Substitutions in a nanobody designed against a bacterial plasmid stabilization system protein

Target, the plasmid stabilization system protein: MYKRFYSLFSKDDLEKLEERERRQTILKIRQLTFPFPDSLNIKKMSGKSDLYRMKTGKIRVLFYIDHELKRIIIRKIGFRKDVYRKLKN

Starting nanobody (VHH): QLQLVETGGGLVKPGGSLRLSCVVSGFTLQFYWMAWVRQAPGKELEWVSSILAIVGDIYYEDSVKGRFTISTDNAKNTLYLQMSSLKPEDTAVYYCARGGGYDPGAGYWGQGTQVTVSS

Computed backbone of the complex, before any changes:
Amino acid sequence: MYKRFYSLFSKDDLEKLEERERRQTILKIRQLTFPFPDSLNIKKMSGKSDLYRMKTGKIRVLFYIDHELKRIIIRKIGFRKDVYRKLKN
Amino acid sequence: QLQLVETGGGLVKPGGSLRLSCVVSGFTLQFYWMAWVRQAPGKELEWVSSILAIVGDIYYEDSVKGRFTISTDNAKNTLYLQMSSLKPEDTAVYYCARGGGYDPGAGYWGQGTQVTVSS
């Protein structure tokens, strides 16, 4: 079973969300497993890496899969603009 | 109106046990990352353990794995740290924190409770 891990920034990202959005996002993260449940809105972001985006309402959860260690690594959480801005670097 | 109040610290012999409590008011702790962090004399803050109780995700710093257990009583809005097999290097002030627990400016912190492990 893959274990969820949270980056330093993703924990702070959750703090920044308004209560309703944070609660809804957390409940979707609770469902996040590998293999991915069909009920989650997940899209692969890159063809060469195991980088994924889960969408819930206006919030995106950017996460990475490490198959060797069987980990789901949650990297960033936020609105579309905020999540993708840092990826340009 | 947000408060985090730690209790349960004290003096204990090596190999002993203590249970720290953090009573939280002003927010529902199960929907927030909660952490224990500690600071030994003359040292920097060290993250110990974190929990997101509604999801059931729990993490420990390597040196405390198998000896410490983080938990919550969501009905009492209380965070716990059960410490066992205590060592002198565990001597520190232990803080309860909301948020990541490793950025002093990013969250709410309690006043701390002193844990002293000495032979």

The site combines a target strand, K3 to Y6, with a helical surface bearing charged residues (K11, E15, E19, R22, R23, R30) and hydrophobic ones such as I26. The starting binder sets its CDR1 residues F31, Y32 and W33 mostly against the helical part. In CDR2, L52 and V55 meet target I26, while D57 and Y59 lie against the strand. In CDR3, R98 pairs with target E15.

Residues are numbered sequentially along each chain, not by an antibody scheme. All structures and binding effects here are computed, and none is an experimental measurement. Each round makes one substitution in the template, meaning the best design so far.

1. W33F is computed to be strongly favorable and becomes the template. The tryptophan in CDR1 rests against target Y6 and K11, and phenylalanine keeps both while also reaching L14. The smaller ring probably fits better among these side chains.

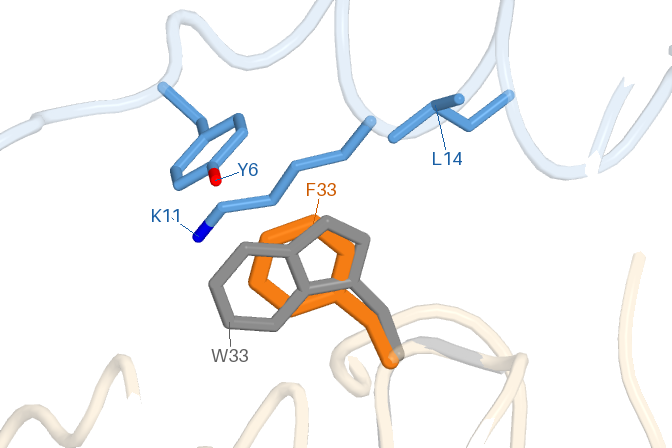
W33F with target Y6, K11 and L14, showing the old side chain in gray, the new one in orange and target residues in blue. The close-ups each come from a single predicted structure, whose polar contacts are dashed; only those that persist from model to model count as bonds in the text.

2. D57Q gives a much poorer predicted binder. The CDR2 aspartate lies against target R4 and Y6, forming a salt bridge to the first and a hydrogen bond to the second. With glutamine, the binder cannot be placed reliably. An amide can hydrogen bond but has no charge, which suggests that the ion pair matters. D57 stays.

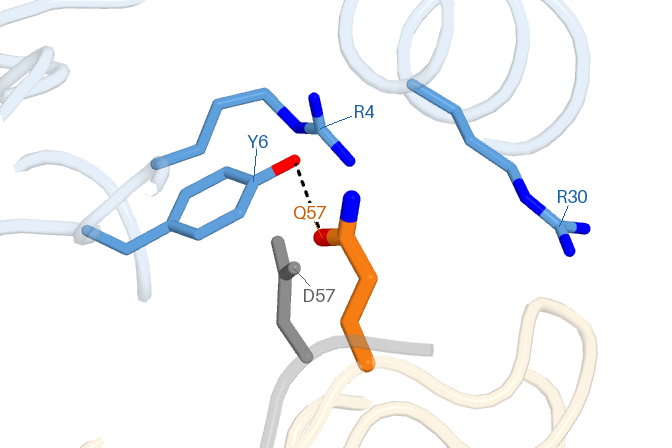
D57Q with target R4, Y6 and R30.

3. With Y102D, the modelled interface deteriorates, so the tyrosine is kept. This CDR3 residue has no consistent partner in the template. Aspartate touches target L8, but binder Y32 loses its contact with target E15, and binder I54 with target I26. A charge beside leucine is a poor match and may shift the whole binder.

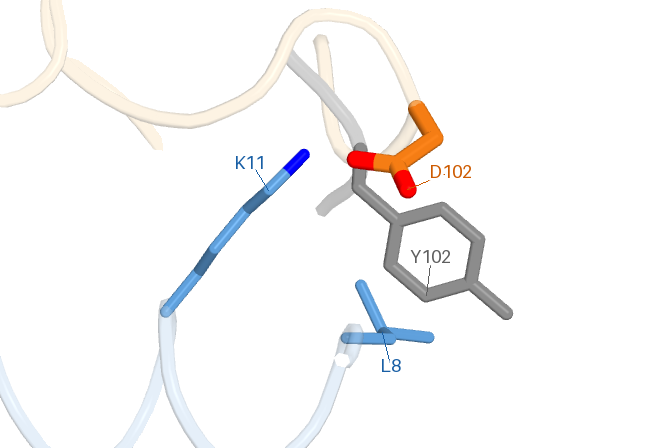
Y102D with target L8 and K11.

4. Y32K is computed to be strongly unfavorable and is dropped. The CDR1 tyrosine lies against target E15 and R22 and hydrogen bonds to R22, whereas the lysine variant has no dependable binding mode. Lysine could pair with E15, but it lacks the ring and may be repelled by R22.

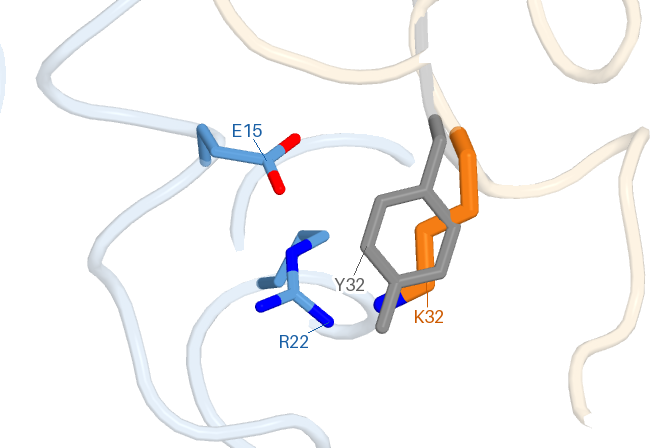
Y32K laid onto the earlier design's pose, with target E15 and R22.

5. G99W leaves the modelled interface about as good as before, and the template stands. The CDR3 glycine only grazes target E15, and tryptophan finds no lasting contact. The added bulk apparently goes unused.

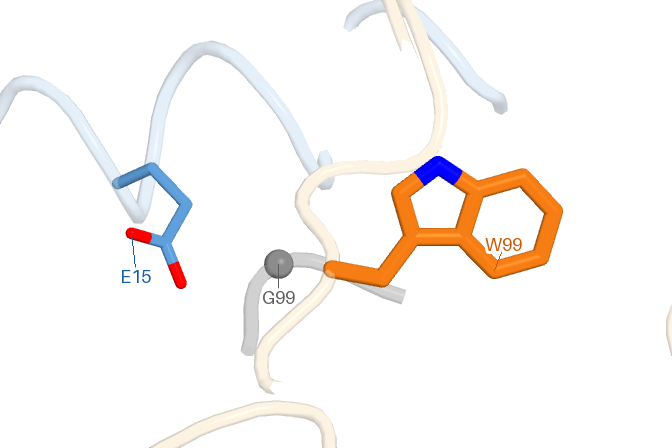
G99W with target E15.

6. Y59I is expected to be a much weaker binder, so Y59 remains. This CDR2 tyrosine covers target K3, F5 and Y6 and hydrogen bonds to the backbone of R4. Isoleucine, shorter and without a hydroxyl, gives all that up and merely brushes target K11. Binder Y32, L52 and I54 also lose contacts, suggesting that the hold on the strand steadies the wider interface.

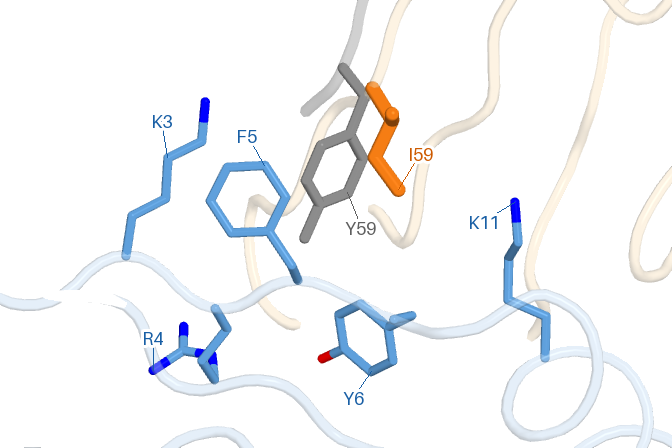
Y59I with target K3, R4, F5, Y6 and K11.

7. With I54G, the modelled interface improves, and this becomes the template. The CDR2 isoleucine leans on target I26, while glycine only skims I26 and R30. Binder V55 gains target I29, although binder L52 loses I26. Glycine may let the loop settle differently, but the contacts alone do not explain the gain.

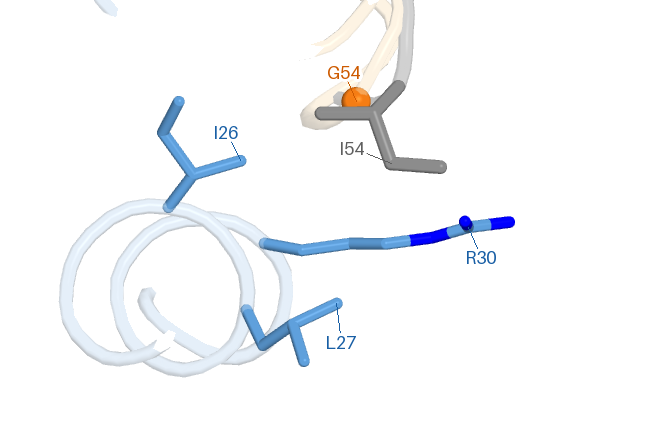
I54G with target I26, L27 and R30.

8. Y32R is a poorer predicted binder and is not kept. Arginine forms a salt bridge with target E15, but loses the tyrosine's hydrogen bonds to target E19 and R22 and puts a positive charge against R22. Binder F31 and L52 gain contacts without making up the difference. As with lysine, a cation seems ill suited to this patch of mixed charge.

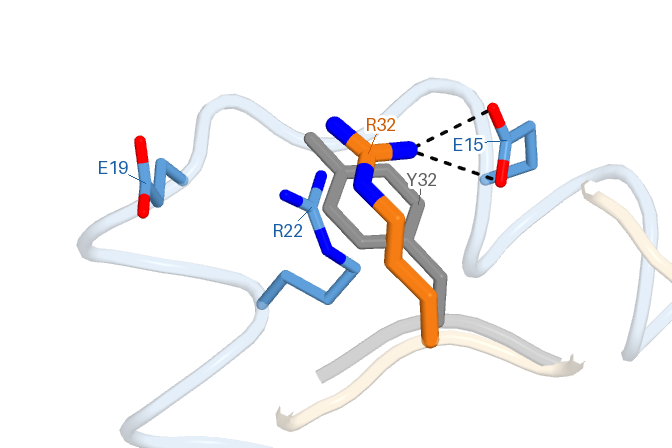
Y32R with target E15, E19 and R22.

9. G54F is computed to be roughly neutral, so glycine stays. The ring lies against target I26, L27 and R30, where glycine makes hardly any contact. The extra packing may be offset by lost backbone freedom.

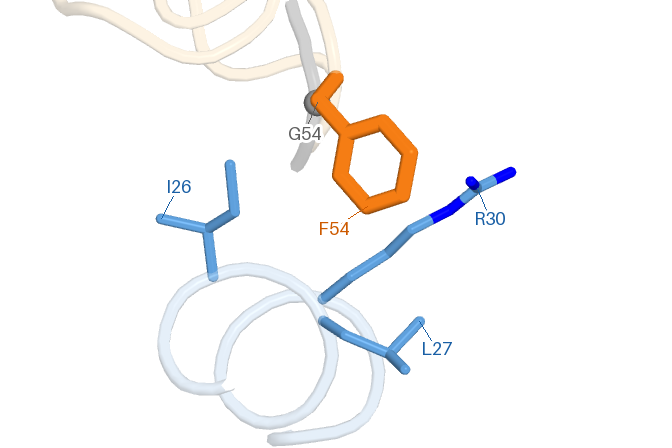
G54F with target I26, L27 and R30.

10. F33L makes the modelled interface deteriorate sharply, and F33 is retained. Leucine holds on to target K11 but loses Y6 and L14, and new contacts from binder L52 and Y102 do not compensate. Taken with the tryptophan result, this suggests that the spot needs a flat ring of moderate size, beyond simple hydrophobicity.

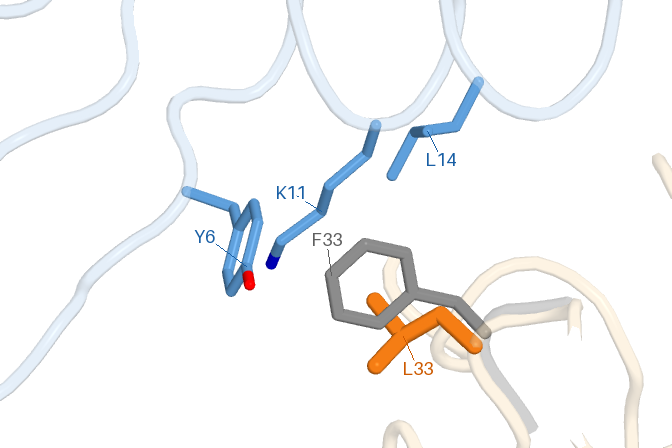
F33L with target Y6, K11 and L14.

11. V55D is expected to be a far weaker binder and is discarded. The CDR2 valine sits among target R4, I26, I29 and R30, and the aspartate variant yields no trustworthy complex. Although arginines are close, burying a carboxylate beside the isoleucines is probably too costly.

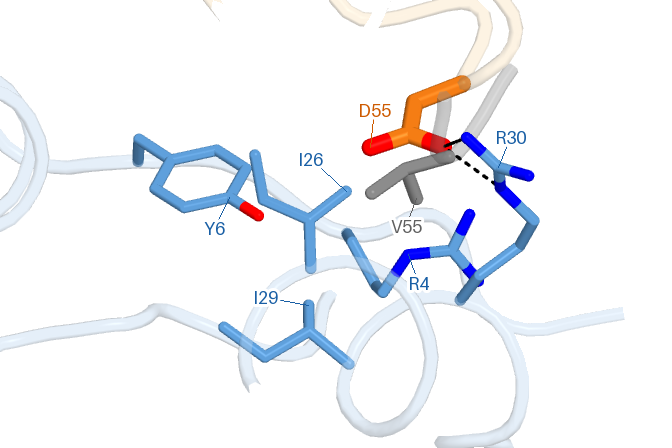
V55D with target R4, Y6, I26, I29 and R30.

12. Y59W is computed to be unfavorable, leaving the template unchanged. Tryptophan preserves the hydrogen bond to the target R4 backbone and the packing against F5 and Y6, but loses K3. The backbone of binder V55 gains a hydrogen bond to target R4. Keeping a ring and a donor may be why this costs less than isoleucine.

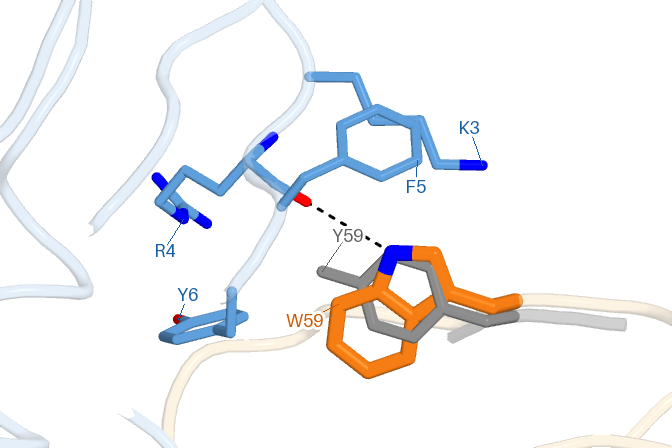
Y59W with target K3, R4, F5 and Y6.

13. Y32G is a much poorer predicted binder, so Y32 stays. Removing the side chain takes away its packing against target E15 and R22 and its hydrogen bonds to E19 and R22, and no reliable pose emerges. Since glycine adds no charge, the tyrosine's own interactions appear to matter.

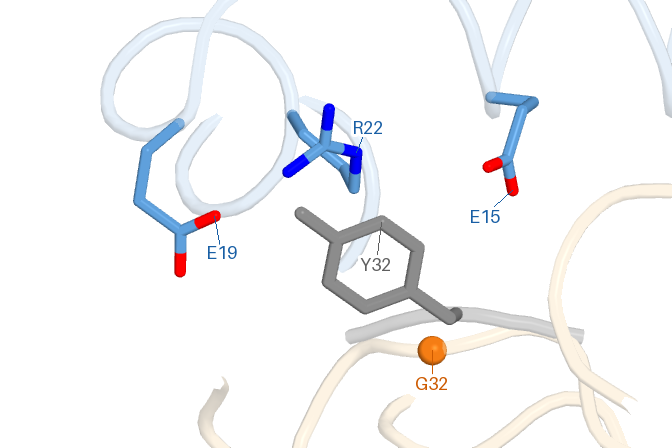
Y32G laid onto the earlier design's pose, with target E15, E19 and R22.

14. With Y59N, the modelled interface deteriorates greatly, and the substitution is dropped. Asparagine scarcely reaches target K3 and F5 and does not reproduce the bond to the R4 backbone. Binder Y32 also loses its hydrogen bond to target E19. A polar group seems of little use here without the ring's reach.

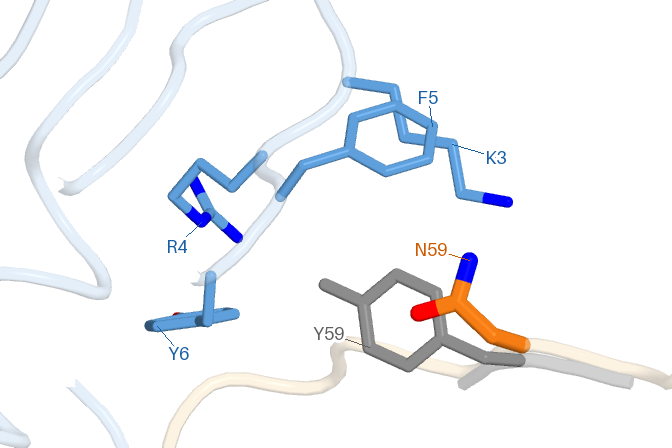
Y59N with target K3, R4, F5 and Y6.

15. Y102I is expected to bind about as well as the template, which is kept. Neither residue holds a steady contact with the target in this comparison. The position seems to tolerate a hydrophobic replacement better than aspartate.

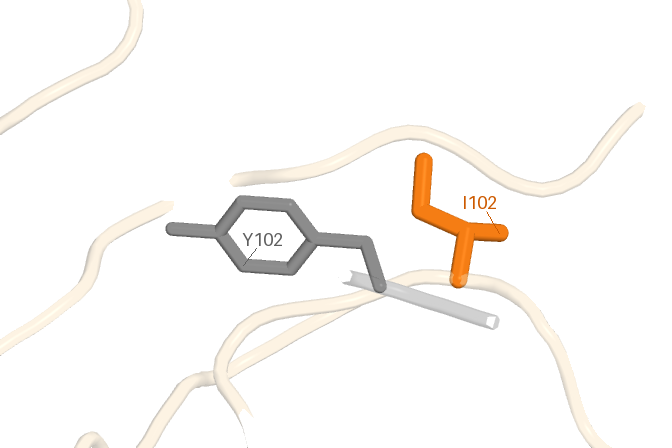
Y102I with the old binder laid onto the new pose and no target residue close enough to draw.

16. R98F is computed to be highly unfavorable, so R98 remains. The CDR3 arginine forms a salt bridge with target E15, which phenylalanine cannot do, and the variant's placement becomes uncertain. That charge pair is likely an anchor.

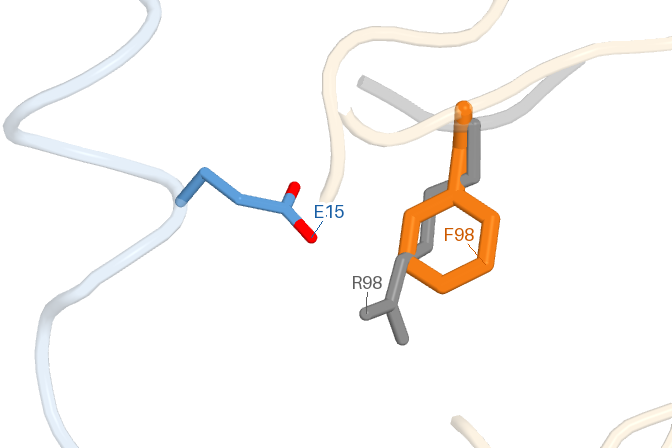
R98F laid onto the earlier design's pose, with target E15.

17. L52D gives a far poorer predicted binder and is set aside. The CDR2 leucine nestles against target Y6 and L14, while the aspartate variant has no convincing docked position. A carboxylate would presumably shed water on this nonpolar patch with little in return.

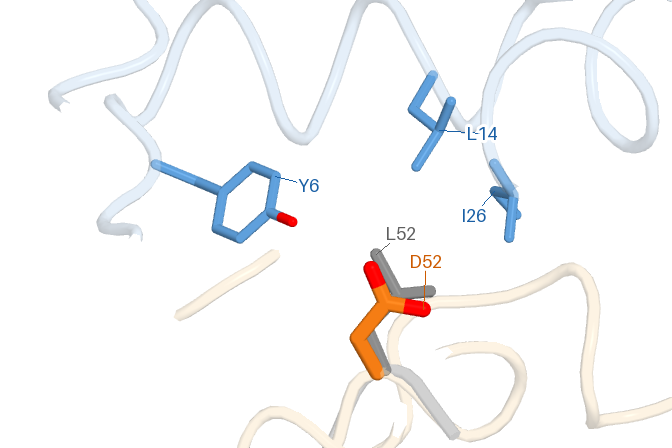
L52D laid onto the earlier design's pose, with target Y6, L14 and I26.

18. V55A is expected to be a stronger binder and becomes the template. Alanine gives up valine's packing against target R4, I26, I29 and R30, but its backbone hydrogen bonds to R4. Binder F31 gains target L27, and binder L52 regains target I26. A smaller, still nonpolar side chain may let its neighbours approach more closely.

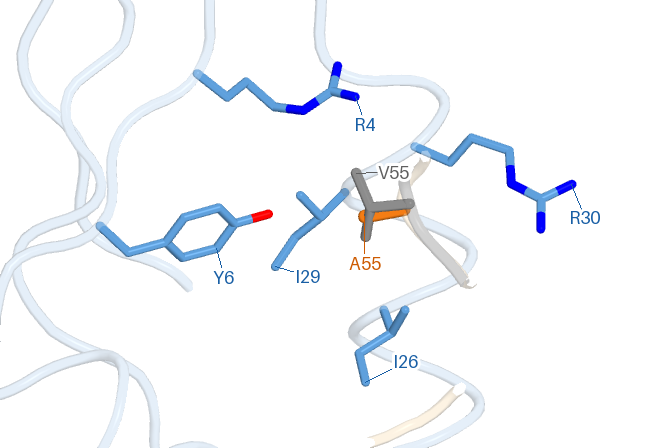
V55A with target R4, Y6, I26, I29 and R30.

19. G54Y is computed to be unfavorable, so glycine is retained. In this template, its backbone hydrogen bonds to target R30. Tyrosine loses that bond and lies against target I26 and L27, the same residues that binder F31 now loses. The two rings may compete for one surface. The neutral G54F result comes from a template in which F31 does not yet reach L27.

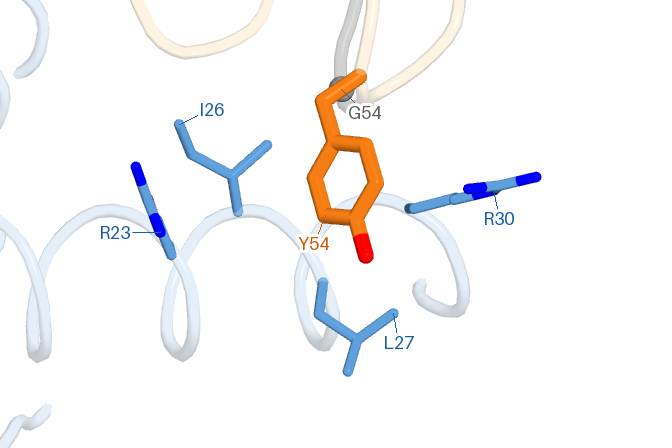
G54Y with target R23, I26, L27 and R30.

The best design overall carries W33F, I54G and V55A. It is a far better predicted binder than the start, and its interface is modelled with confidence.

Final nanobody: QLQLVETGGGLVKPGGSLRLSCVVSGFTLQFYFMAWVRQAPGKELEWVSSILAGAGDIYYEDSVKGRFTISTDNAKNTLYLQMSSLKPEDTAVYYCARGGGYDPGAGYWGQGTQVTVSS

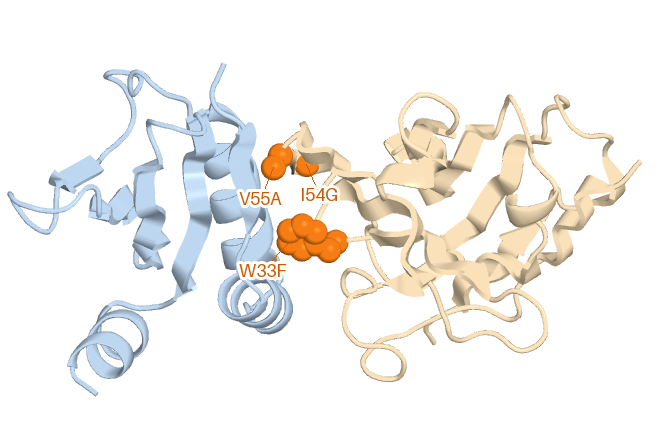
The whole final complex, with the target pale blue, the binder pale orange and the side chains that differ from the start as orange spheres.

Along the target strand, the predictions favor aspartate at binder position 57 to pair with target R4, and tyrosine at 59 to cover the strand and bond to its backbone. On the charged helical surface, they favor tyrosine at 32 against target E15 and R22, and arginine at 98 opposite E15. Around target Y6, they prefer phenylalanine at 33 to either tryptophan or leucine, together with a nonpolar leucine at 52.

At binder positions 54 and 55, the predictions favor glycine and alanine, which end up bonding to target R30 and R4 through their backbones. They argue against aspartate at 52, 55 or 102, positive charge at 32, and removing the rings at 32, 33 or 59. Extra bulk at 54 or 99 brings no predicted gain, even at 54, where it adds contacts.